Client: My target is a bacterial protein with an N-acetylmuramoyl-L-alanine amidase domain. What is the site like?

Consultant: It is mostly helices and loops, mixing aromatic, polar and charged side chains. All structures and outcomes here are computed, not measured.

Client: The target sequence is: MIYQAGKYPVLEAILHTSATPGDWWRGKSGEDVLKAFWDWHVNDNGWRKVGYHRVVMPDGEVLHDQRYLRSLYEVGAHVAERNRGTVGICMVPVKTVDRMGEFSDFYTMAQKMAVREYLKDLKGLTDLKWVTGHNDYANKLCPGFKVKTGDWL

The starting binder, a nanobody, is: EVQLVESGGRLVRTGGSLRLSCAASGYTDIGYAMGWFRQAPGKEREVVAAITGTGRRTWYADSVKGRFTISRDNAKNTVYLQMNSLKPEDTAVYYCARRDGDGPSLNAPADYYYWGQGTQVTVSS

In silico complex, binder last:
């Protein structure tokens, strides 16, 4: 199945952190979070939409509102030189991501289960082969742990 | 690969002006915030000025407000720092950097992942 821009099959999902303070999510709905990302990515950066395809809240809610987020038919804006053929999944942390650690240091079990469930659905729709982290392609902490495909598919 | 190259640093007298340029090459998405940092000998690197991808918002350190102006020309993938009324304490290596972090803050150094090699600015008495 060819999705992105009618040219690029989806083969890879890349995990991200929003890199927000550990208490930033408190009191915010999913829509509040998406509006904040819109302000940063669209109003400040000039992008067409939020750069991610999905955002995962601390309670495991997977946000997919296409007013803000990209569909499988759209190329993302989430990893320099790795946007084509990939899906960007951003997790809102419950602890500030200030070092490399383990998933559970920064994210909830609900987020882990929700991401795994979404990736299973994505594999049913695509030829998804790899799950990677932003830090596989850039010298940065994001998402704050080492991503191994075998842990997620 | 994103590469950032600063230019324009030189020796100037107190009260003088200087314009720094930062040319981006490689994978260049014009939608990223950019910052100018400086590091004087024996001091930590500090953010001096920053600008959003569209130029909608800017941020300046208190020590340079009113004297320095950051701007960008997205058609040229270039960011500028106009420095006026220079003082000896502005002497430093100036670095251009690209911000890839989310959030409203332009002055958080941890959000800047790509760096140039720097250009020396020296302000004589």
């Amino acid at each position: 199945m060819i999705y992105q821009a009618g040219k690029y099959p989806v083969l890879e999902a890349i995990l991200h952190t929003s890199a927000t303070p550990g208490d930033w999510w408190r009191g915010k709905s999913g829509e509040d979070v998406l509006k904040a990302f819109w302000d940063w990515h669209v109003n400040d950066n000039g992008w067409r939409k939020v750069g991610y395809h999905r955002v995962v809240m601390p309670d495991g809610e997977v946000l997919h509102d296409q007013r803000y987020l990209r569909s499988l038919y759209e190329v993302g804006a989430h990893v320099a030189e790795r946007n084509r053929g990939t899906v960007g999944i951003c997790m809102v942390p419950v602890k500030t991501v200030d070092r490399m650690g383990e998933f559970s240091d920064f994210y909830t079990m609900a987020q882990k289960m929700a991401v795994r469930e979404y990736l299973k659905d994505l594999k049913g729709l695509t030829d998804l082969k790899w799950v990677t982290g932003h830090n596989d392609y850039a010298n940065k902490l994001c998402p704050g742990f080492k991503v191994k495909t075998g842990d997620w598919l | 690969e994103v590469q950032l190259v600063e230019s324009g640093g030189r020796l100037v007298r107190t009260g003088g002006s200087l314009r720094l340029s930062c040319a981006a090459s490689g994978y260049t998405d014009i939608g990223y915030a950019m910052g100018w940092f400086r590091q004087a000998p024996g001091k930590e690197r500090e953010v001096v000025a920053a600008i959003t991808g569209t130029g909608r918002r800017t941020w300046y350190a208190d020590s340079v407000k009113g004297r320095f102006t950051i701007s960008r020309d997205n058609a040229k993938n270039t960011v500028y720092l106009q420095m006026n009324s220079l003082k000896p304490e502005d002497t430093a290596v100036y670095y251009c950097a690209r911000r890839d972090g989310d959030g409203p803050s332009l002055n958080a150094p941890a959000d800047y992942y790509y760096w140039g090699q720097g250009t020396q600015v020296t302000v004589s008495s």

Numbering runs sequentially along each chain, not by an antibody scheme. In the binder's CDR3, G101 has no consistent target contact. Is G101L likely to make the binder stickier?

Consultant: No, predicted binding is about unchanged. Leucine lies against target H41, W47, Y52 and H78, but the pose shifts. Binder D102 trades hydrogen bonds to target H41 and Y52 for a salt bridge to K140, so gains and losses may cancel. The start remains the incumbent, the best design so far and the basis for the next variant.

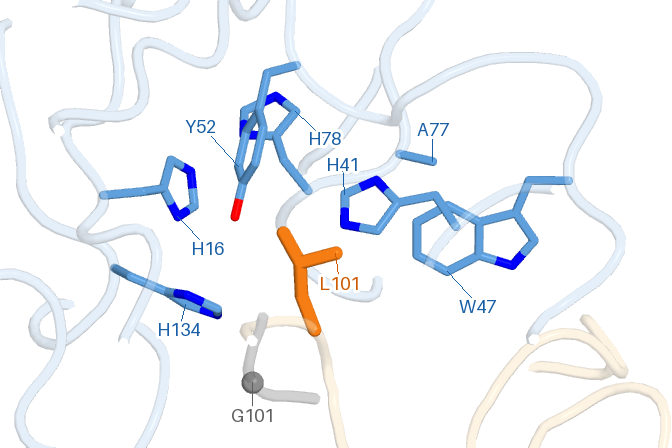
G101L, with the old binder overlaid on the new pose, shows the old residue in gray, the new in orange, and target residues including H41, W47, Y52 and H78 in blue. Each close-up shows one of several predicted models, with close polar atoms joined by dashes; the text follows the consensus of the predictions, so the two can differ.

Client: R98 in CDR3 only grazes target A80. Would R98S help or hurt?

Consultant: Hurt, by the prediction, and no reliable pose emerges. So faint a contact doesn't explain that; perhaps arginine supports the loop's shape.

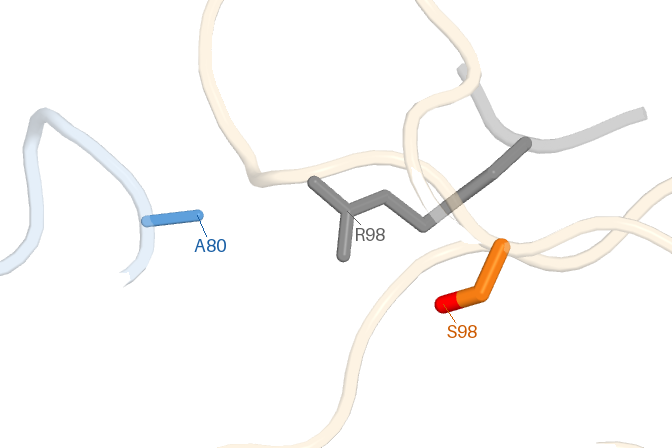
R98S is shown with target A80.

Client: R56 in CDR2 forms salt bridges with target D39 and D44 and rests against N43. Would the R56H variant lose grip?

Consultant: Yes, its grip is expected to loosen, and its placement is uncertain. Histidine, shorter and mostly neutral, probably cannot bridge those carboxylates.

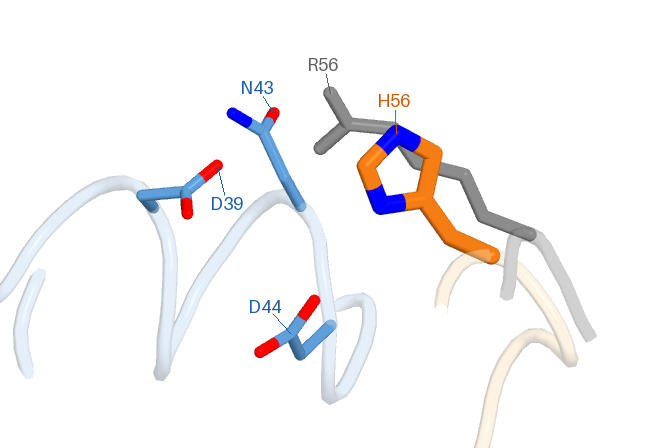
R56H is shown with target D39, N43 and D44.

Client: T54 in CDR2 hydrogen-bonds to the target backbone at N43 and D44 and nestles against D44 and N45. Does T54F give better affinity than the incumbent has?

Consultant: No, poorer predicted affinity, with no dependable pose. Phenylalanine lacks threonine's hydroxyl and may be too bulky for this close polar fit.

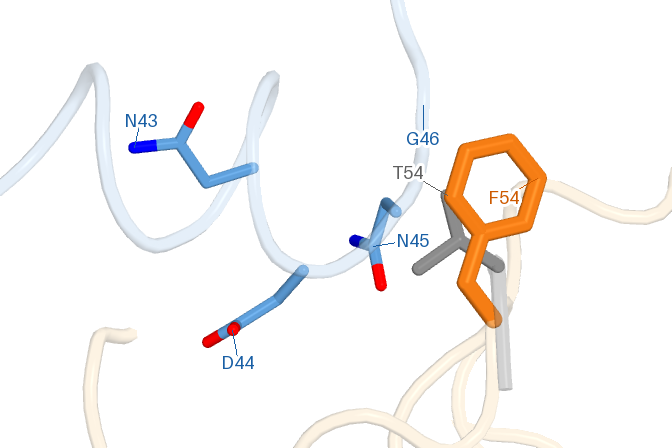
T54F is shown with target N43, D44, N45 and G46.

Client: Its neighbor G53 makes a backbone-to-backbone hydrogen bond with target D44. Could G53T boost binding?

Consultant: No, modelled binding stays about level. Threonine keeps that bond and touches target N45, but the pose shifts. Binder D102 gains a salt bridge to target K140, while binder G31, Y32 and D102 lose contacts with target N45, W47 and H41, respectively. It looks like an even trade, and the incumbent stays.

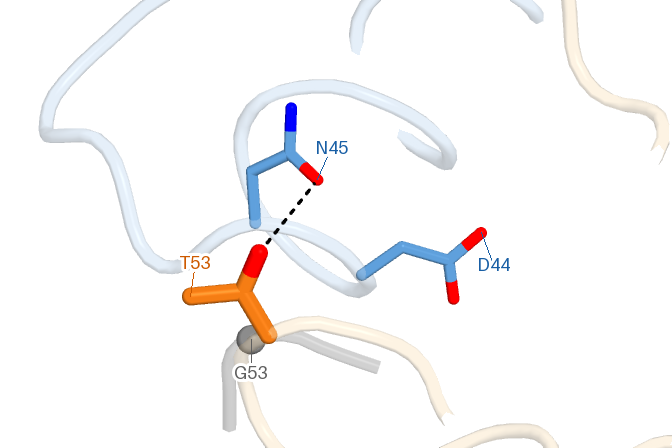
G53T is shown with target D44 and N45.

Client: T52 in CDR2 sits against target D44. Suppose someone swapped in T52N. Would that be an upgrade?

Consultant: No, a predicted downgrade, without a trustworthy pose. Threonine's compact, branched shape may suit this spot better than an amide does.

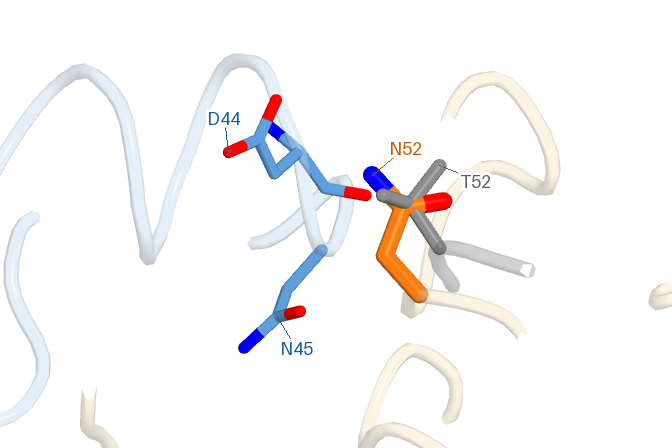
T52N is shown with target D44 and N45.

Client: G103 in CDR3 just brushes target W40. Is G103Y likely to make the binder stickier?

Consultant: No, computed binding is much the same, so glycine stays. Tyrosine reaches target T20, P21 and W40, while binder G31 loses its backbone hydrogen bond to target N45. The added surface apparently brings no net benefit.

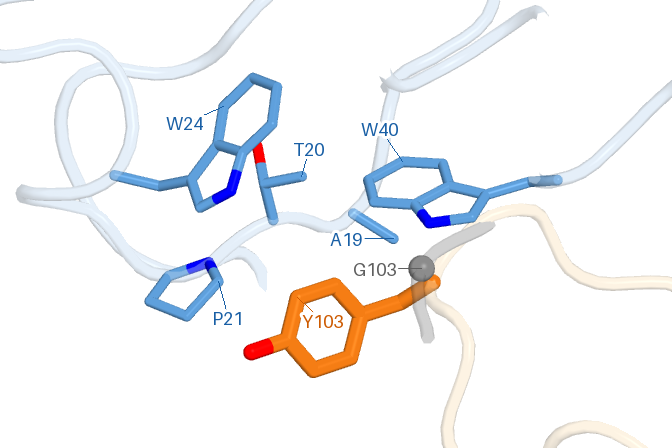
G103Y is shown with target residues including T20, P21 and W40.

Client: R57 in CDR2 forms a salt bridge with target D44. Would R57Y help or hurt?

Consultant: It is predicted to hurt, leaving the pose unresolved. Tyrosine removes a positive charge that probably helps hold CDR2 against this acidic patch.

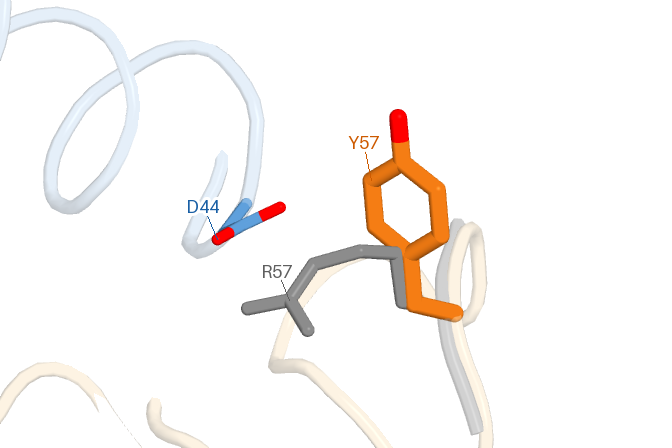
R57Y is overlaid on the earlier design's pose beside target D44.

Client: Back to binder G103 and its light touch on target W40. Would the G103I variant lose grip?

Consultant: Yes, its modelled grip loosens, with no clear placement. Since tyrosine is tolerated, size alone is an unlikely cause. Isoleucine branches next to the backbone, which may strain the loop.

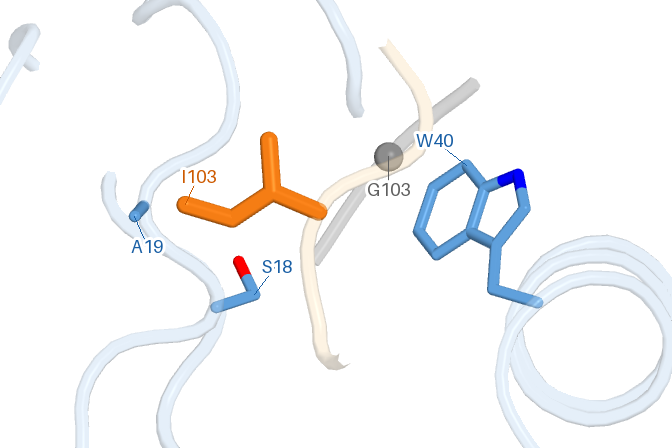
G103I is overlaid on the earlier design's pose beside target S18, A19 and W40.

Client: Binder R56 pairs with target D39 and D44. Does R56Q give better affinity than the incumbent has?

Consultant: No, poorer affinity is expected, and the pose is in doubt. Glutamine can hydrogen-bond but is uncharged. Together with histidine, it suggests that this position needs arginine's charge and reach.

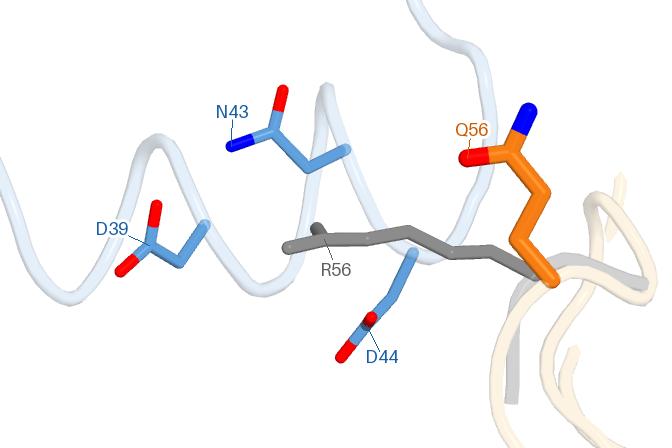
R56Q is shown with target D39, N43 and D44.

Client: At binder T52, which lies against target D44, could T52H boost binding?

Consultant: No, it reduces predicted binding and yields no convincing pose. Histidine and asparagine are both larger than threonine and lack its hydroxyl, so either may disturb CDR2's close fit.

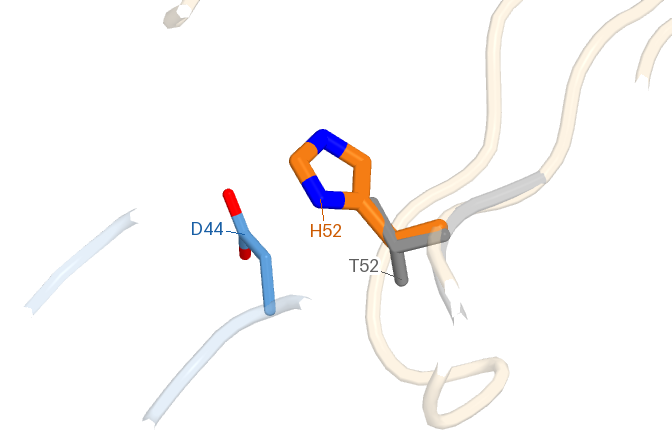
T52H is overlaid on the earlier design's pose beside target D44.

Client: D102 in CDR3 touches target W40 and hydrogen-bonds to H41 and Y52. Suppose someone swapped in D102P. Would that be an upgrade?

Consultant: Yes, a predicted upgrade, and this variant becomes the incumbent. Proline gives up those hydrogen bonds but fits against target W40, H41, N45 and W47. This largely aromatic patch probably prefers a nonpolar ring to a carboxylate, which is costly to pull from water. Proline may also stiffen the loop.

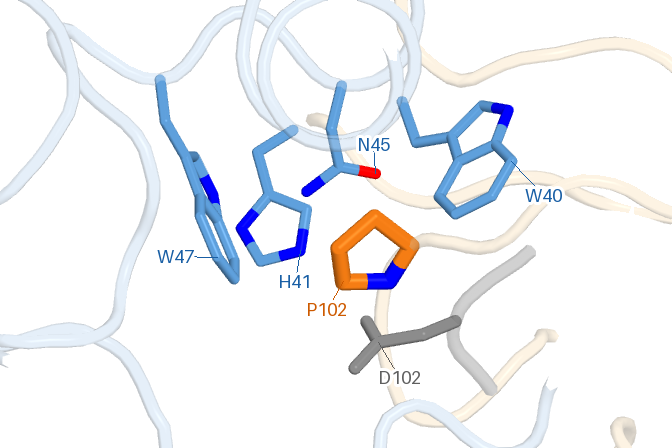
D102P, with the old binder overlaid on the new pose, is shown with target W40, H41, N45 and W47.

Client: With P102 in place, binder G101 still lacks a stable contact. Is G101L likely to make this binder stickier?

Consultant: Yes, it is predicted to be stickier, and the incumbent now carries both mutations. Leucine settles among target W47, Y52, H78 and H134. Binder G31, T52 and G53 gain hydrogen bonds to target W47, D44 and N45, respectively, though binder D100 loses one to target K140. Context seems to matter: beside aspartate, leucine costs that neighbor its hydrogen bonds, whereas proline's side chain has none to lose.

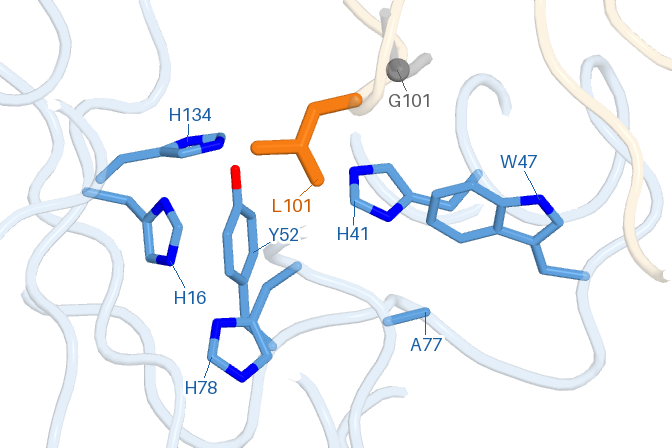
G101L is shown with target residues including W47, Y52, H78 and H134.

Client: In this incumbent, Y113 in CDR3 leans on target A138. Would Y113D help or hurt?

Consultant: Help, by a large predicted margin, so it joins the incumbent. Aspartate keeps the contact with target A138 and forms a salt bridge with K140. Binder D111 gains a backbone hydrogen bond to that lysine, while binder D100 and L101 reach target V79 and H16, respectively. The charge pairing plausibly seats the whole of CDR3 more snugly.

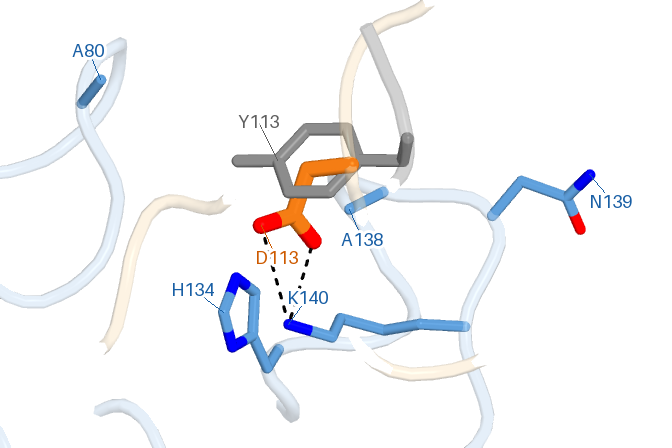
Y113D is shown with target residues including A138, N139 and K140.

Client: Binder P102 rests against target W40, H41, N45 and W47. If P102D restored the aspartate, would that variant lose grip?

Consultant: Yes, its predicted grip loosens sharply, so proline stays. Aspartate only skims target H41, and binder Y27 and D100 lose their packing against target A80 and V79, respectively. A carboxylate seems ill suited to this patch, perhaps especially with leucine next door.

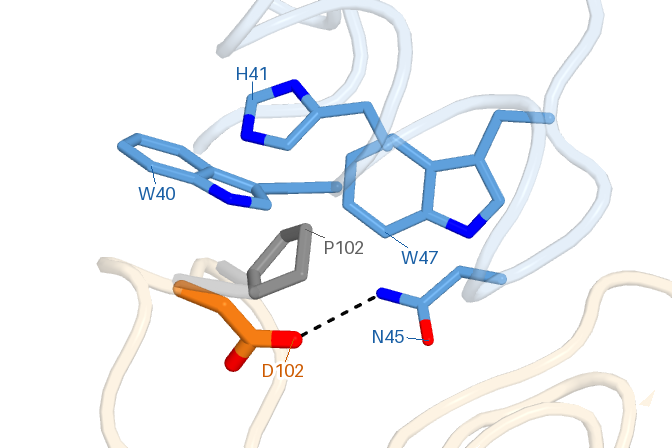
P102D is shown with target W40, H41, N45 and W47.

Client: Which design comes out best overall?

Consultant: The variant carrying G101L, D102P and Y113D. Its predicted binding is far better than the start's, and its interface is modelled with confidence. Its sequence is: EVQLVESGGRLVRTGGSLRLSCAASGYTDIGYAMGWFRQAPGKEREVVAAITGTGRRTWYADSVKGRFTISRDNAKNTVYLQMNSLKPEDTAVYYCARRDLPGPSLNAPADYDYWGQGTQVTVSS

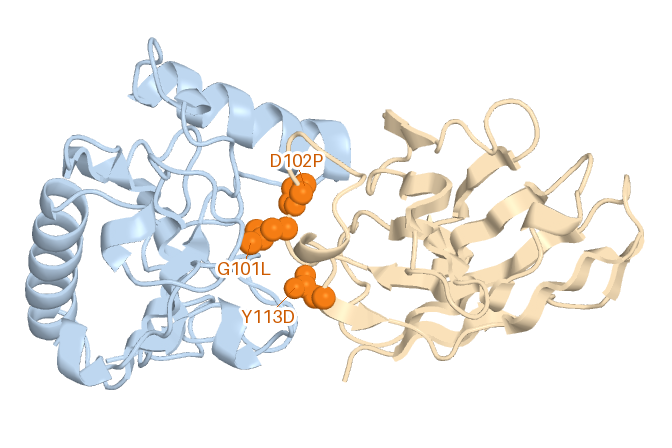
The whole final complex shows the target in pale blue and the binder in pale orange, with side chains that differ from the start as orange spheres.

Client: So what does this target want from a binder?

Consultant: In CDR2, the predictions favor arginines at 56 and 57 facing the acidic patch of target D39 and D44, with compact threonines at 52 and 54 hydrogen-bonding to the target backbone. In CDR3, they favor nonpolar residues against the aromatic patch, proline at 102 with leucine at 101, and aspartate at 113 opposite target K140.

They argue against replacing binder R56, R57 or R98, enlarging T52 or T54, or placing aspartate at 102 or isoleucine at 103. Threonine at 53 and tyrosine at 103 are tolerated, but their extra contacts bring no clear predicted gain.